Side-chain replacements in a minibinder against a bacterial VOC family protein

The binder covers a surface of the target, a bacterial VOC family protein, where strands rich in aromatic and aliphatic side chains are bordered by loops of mixed polar and nonpolar character. The binder has 64 residues and meets this surface mainly through the third of its helices. All structures and outcomes here are computed predictions, untested by experiment.

Target sequence: MLRGEVFNWEAEMDHTIVHFEIPTDDPERAQAFYKELFGWDIRKFGGASGGEGAGGSGGDGSSAASSGGGAEGGGDGGGGHEYWMVMTVPADEEGRPTRAGVNGGMMRRAMPEQTTVNYISVEGVDEFSRKVEKLGGSVVLPRQPVPGMGWFAYVKDTEGNVFGLWECDMSAA

Starting binder sequence: MKEFRKEVLRRMQAAQTYDEANEVHREAIDYVKSLNVPKLEDVIAIYYADRMMGFALMRILRQQ

Each design makes one replacement in the parent, the best binder so far, and is compared with it.

1. What does L57V do in helix 3? Result: It is predicted to be harmless, and the parent stays. Valine touches target F45 and Y83 just as leucine does, so a shorter hydrophobic side chain seems sufficient beside these rings.

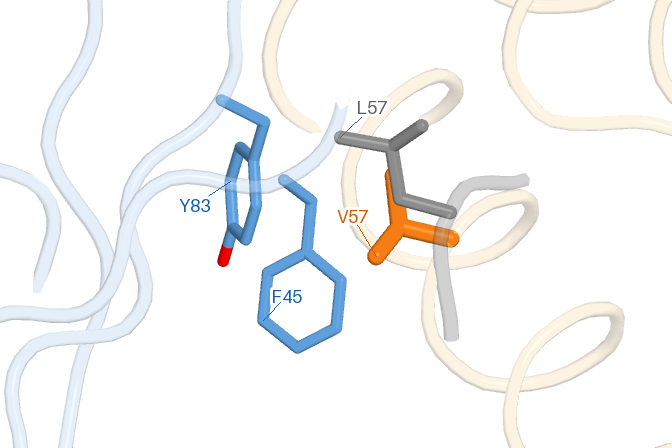
L57V is shown with target F45 and Y83, with the old side chain gray, the new one orange and target residues blue. The close-ups each come from a single predicted structure, whose polar contacts are dashed; the discussion ignores those that don't recur across predictions.

2. How does R51Y, also in helix 3, fare? Result: The prediction is neutral, so arginine remains. Tyrosine gives up a salt bridge to target E21, keeps contact with H19 and Y119, and adds F152. Aromatic packing may make up for the lost charge pair.

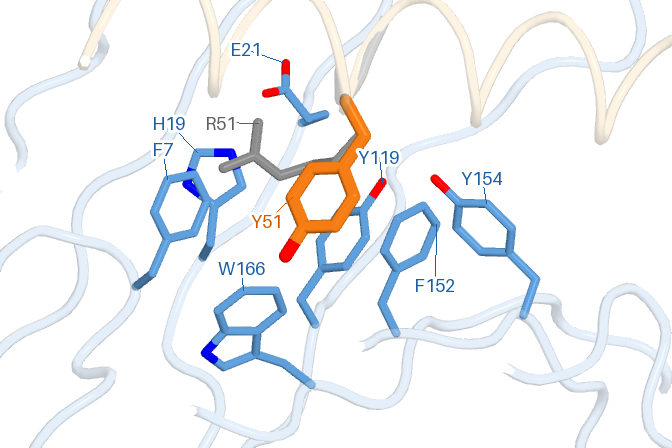
R51Y is shown among target H19, E21, Y119 and F152.

3. What follows from R5M in helix 1? Result: No real change is predicted, and the parent stands. Arginine rests against target L141 and hydrogen-bonds to Q144. Methionine touches both without that bond, suggesting the bond is dispensable.

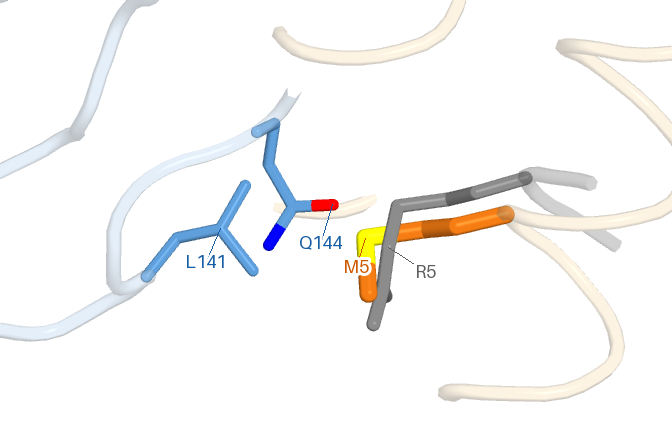
R5M appears beside target L141 and Q144.

4. Does Y18N in helix 2 matter? Result: It is predicted to be harmless but is not adopted. Tyrosine lies against target F45 and G46, while the smaller asparagine reaches only G46. Binder R26 also leaves target G80. Neither lost contact appears essential.

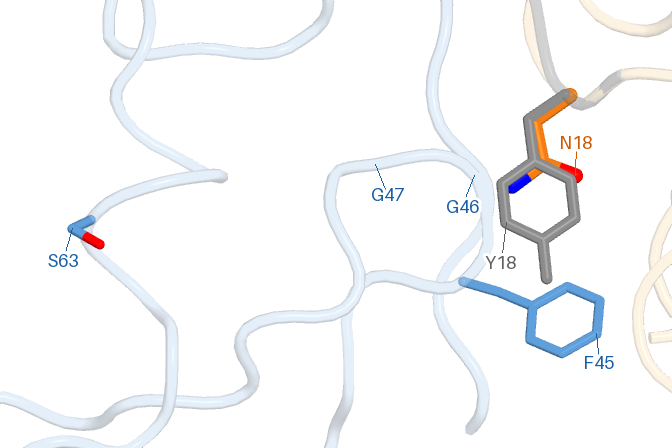
Y18N is drawn near target F45 and G46.

5. What happens with F55R in helix 3? Result: This replacement is predicted to be very harmful and is dropped. Phenylalanine nestles among target V146, M149, F152 and W166. The variant cannot be placed reliably, so its contacts are unknown, but a charged side chain probably suits this hydrophobic pocket poorly.

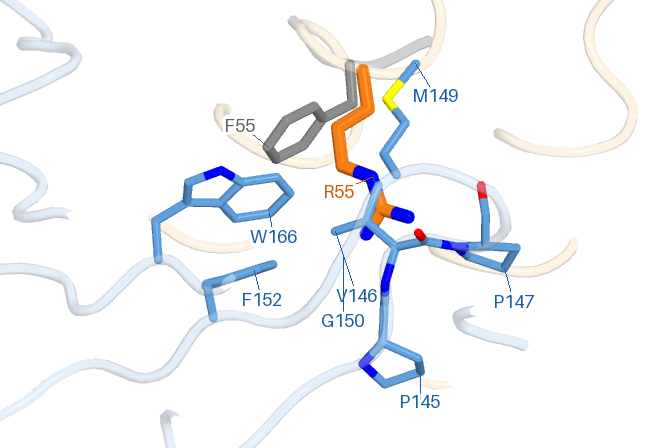
F55R is laid onto the parent's pose among target V146, M149, F152 and W166.

6. How does L9Y in helix 1 compare? Result: Its predicted effect is neutral, and leucine stays. The ring keeps leucine's contact with target P147 and extends to P145, while binder R26 loses target G80. Aromatic rings often pack well against proline, but no net benefit emerges here.

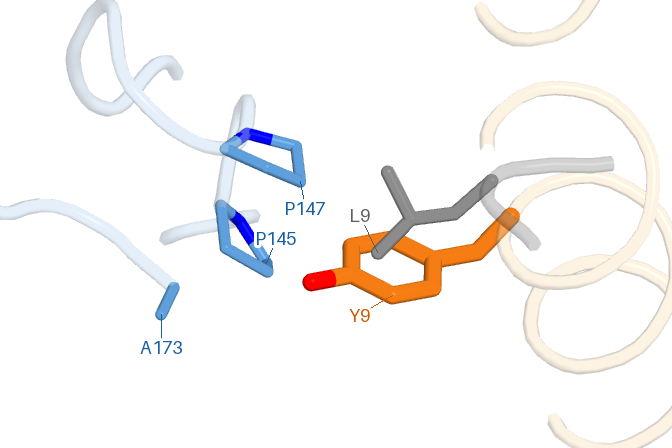
L9Y is shown beside target P145 and P147.

7. What is the effect of R26S in helix 2? Result: The change is predicted to be harmless, leaving the parent in place. Arginine touches target G80, whereas serine touches neighboring H81. This loop apparently needs neither length nor positive charge from the position.

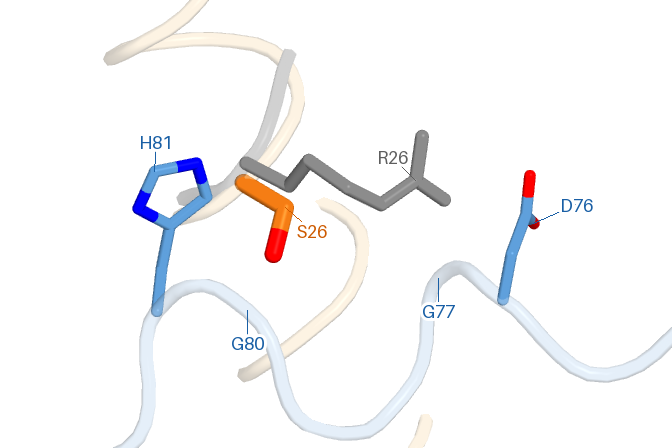
R26S appears with target G80 and H81.

8. What does L61Y do near the end of helix 3? Result: It is predicted to be helpful, and this design becomes the parent. Both side chains lie against target F45, but tyrosine may suit it better by pairing ring with ring. Elsewhere, binder R51 gains a hydrogen bond to target H19, which could also contribute.

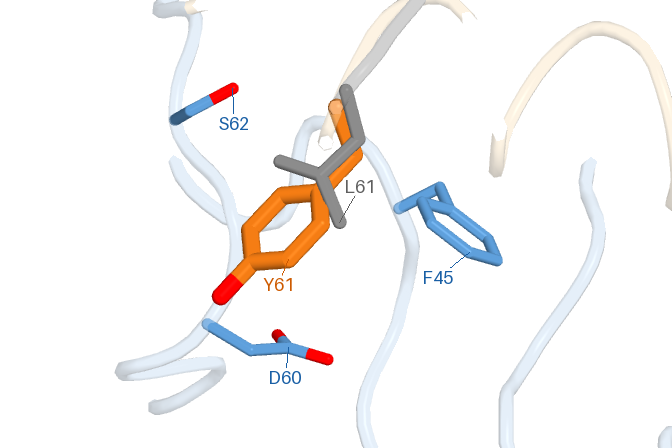
L61Y is drawn with target F45, D60 and S62.

9. How does H25I in helix 2 fare? Result: The prediction is neutral, and histidine is retained. Either residue contacts target H81. Binder R26 loses target G79, and binder D50 loses its hydrogen bond to target Q114, both without evident cost.

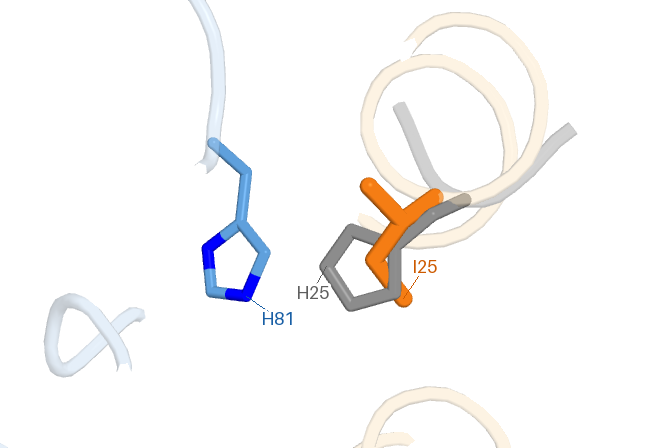
H25I is shown next to target H81.

10. What comes of D50N in helix 3? Result: It is predicted to be harmless and is not carried forward. Asparagine, similar in size but uncharged, stays against target M107 without aspartate's hydrogen bond to Q114. Contacts with the target's G79 to H81 stretch also shift, from binder H25 and R26 to binder Y18 and N22. The negative charge seems optional.

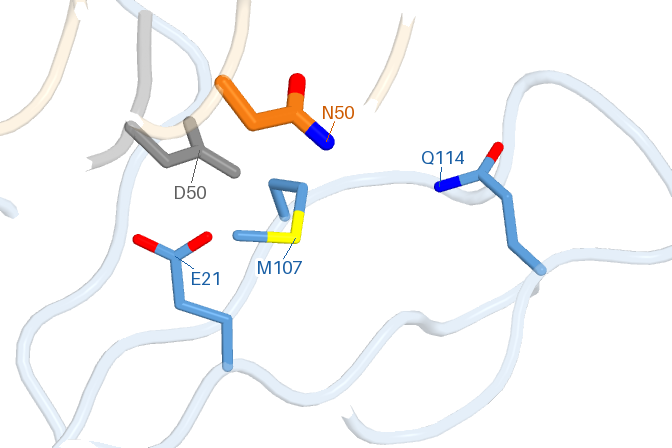
D50N appears among target E21, M107 and Q114.

11. Does V43L in helix 3 make a difference? Result: The replacement is predicted to be helpful and joins L61Y in the parent. Valine touches target M111 and E113, and leucine reaches Q114 as well. Its extra carbon plausibly fills the space along this loop more fully.

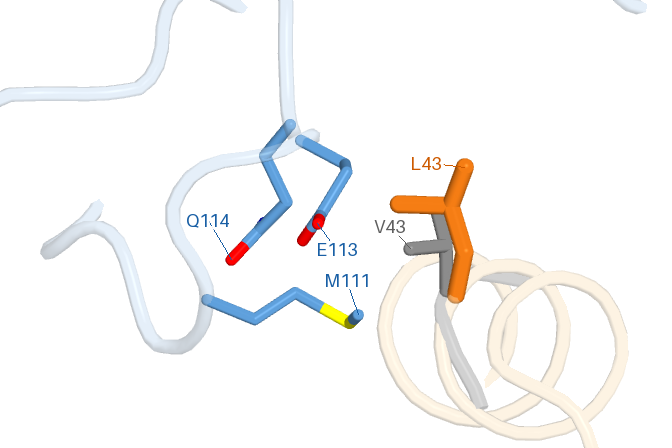
V43L is drawn beside target M111, E113 and Q114.

12. What about I44L, next along helix 3? Result: A neutral outcome is predicted, so the parent is unchanged. Leucine keeps isoleucine's contacts with target V140 and Y154 but loses L141 and V162. Binder Y18 and N22 gain contacts along target G80 to E82, while binder R62 loses packing against target E94. These shifts may offset one another.

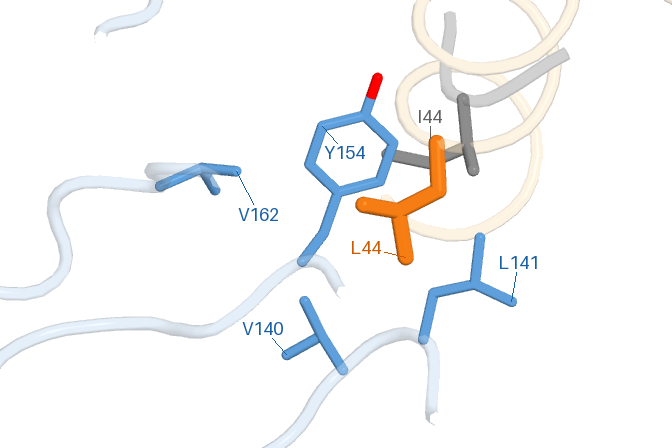
I44L is shown with target V140, L141, Y154 and V162.

13. How does D50I in helix 3 compare? Result: It is predicted to be severely harmful, and aspartate stays. In the parent, aspartate touches target M107 and hydrogen-bonds to Q114, but the variant yields no trustworthy arrangement to inspect. Since asparagine lacks that bond and is tolerated in an earlier parent, a branched, nonpolar side chain in partly polar surroundings is the likelier problem.

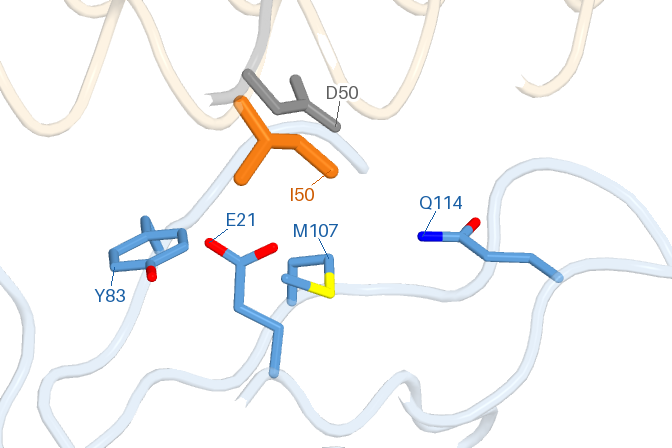
D50I is laid onto the parent's pose near target E21, Y83, M107 and Q114.

14. What does I44M do in helix 3? Result: Methionine is predicted to be harmless but is not kept. It retains target V140, Y154 and V162 and gives up L141, which binder Y48 now touches, among other small shifts. Together with I44L, this suggests a patch that accepts several hydrophobic shapes.

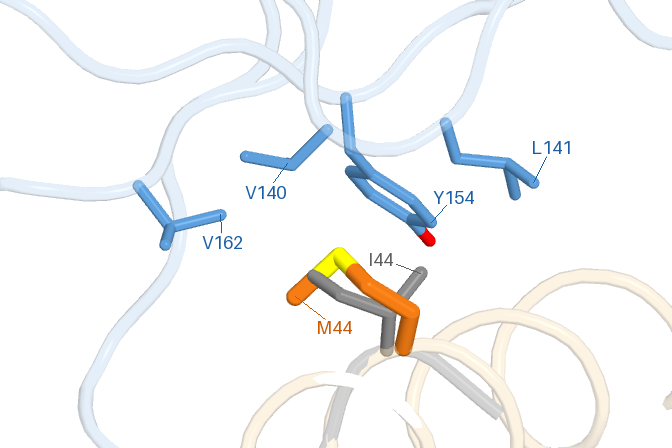
I44M appears with target V140, L141, Y154 and V162.

15. What follows from M52I in helix 3? Result: Essentially no change is predicted, and the parent stands. Isoleucine meets target F152 as methionine does, and binder R51 gains contact with the same ring. Either nonpolar side chain seems adequate.

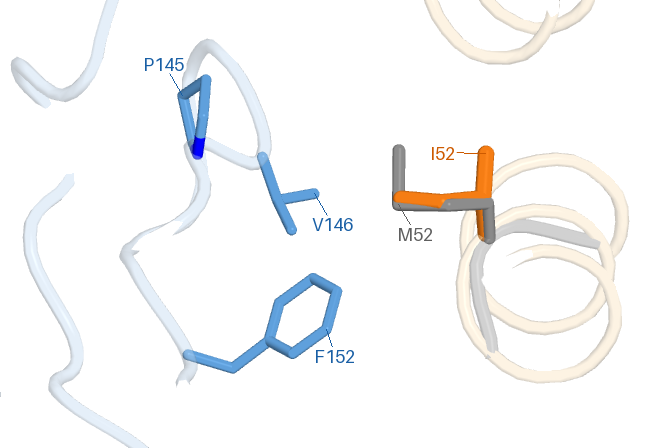
M52I is drawn near target P145, V146 and F152.

16. How does D50R in helix 3 fare? Result: The design is set aside because the replacement is predicted to be harmful. Arginine still touches target M107 but lacks the hydrogen bond to Q114. Binder I29, I46 and R51 also lose packing against target A110, Q114 and E21, respectively. A long, positive side chain may disturb its neighbors where compact asparagine is accommodated.

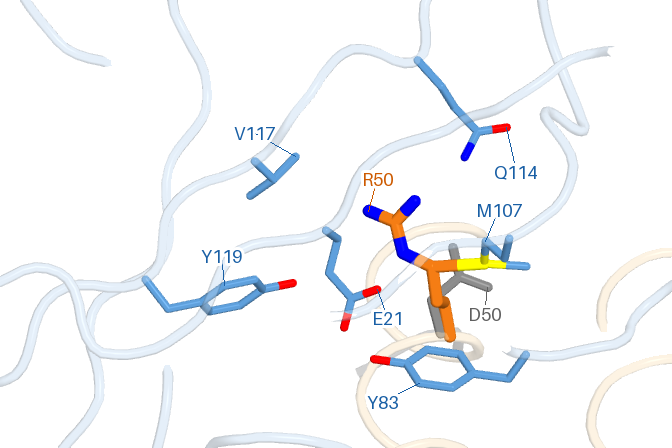
D50R is shown among target E21, Y83, M107 and Q114.

The best design of the series is V43L/L61Y, which is predicted to be far better than the starting binder and has a confidently modelled interface.

Final binder sequence: MKEFRKEVLRRMQAAQTYDEANEVHREAIDYVKSLNVPKLEDLIAIYYADRMMGFALMRIYRQQ

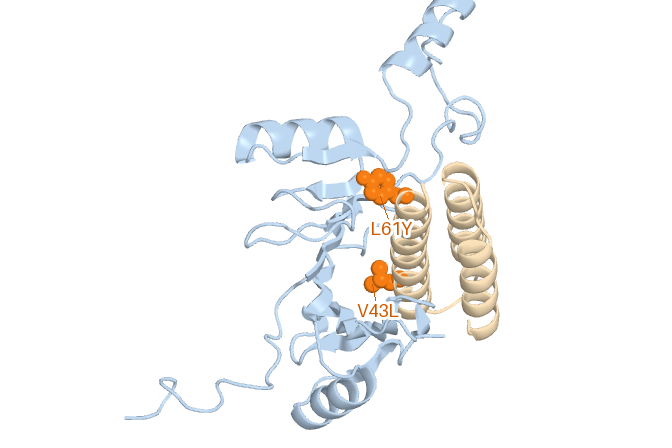
The whole final complex has the target in pale blue and the binder in pale orange, with the V43L/L61Y side chains as orange spheres.

The predictions favor an interface carried by helix 3, with phenylalanine at binder position 55 facing target V146, M149 and W166. They prefer leucine to valine at 43, along the target's M111 to Q114 loop, and tyrosine to leucine at 61, against target F45. Position 50 does best with a compact polar residue, aspartate or asparagine. Binder Y47 is also extensively engaged, hydrogen-bonding to target T115 and Y154, although no replacement tests its importance.

Other binder positions allow more freedom. The hydrophobic alternatives tried at 44, 52 and 57 are tolerated, position 51 accepts arginine or tyrosine, and the single replacements in helices 1 and 2 make little difference. The changes to avoid, according to the predictions, are arginine in the hydrophobic pocket that receives position 55, and either branched, nonpolar isoleucine or long, positive arginine at position 50.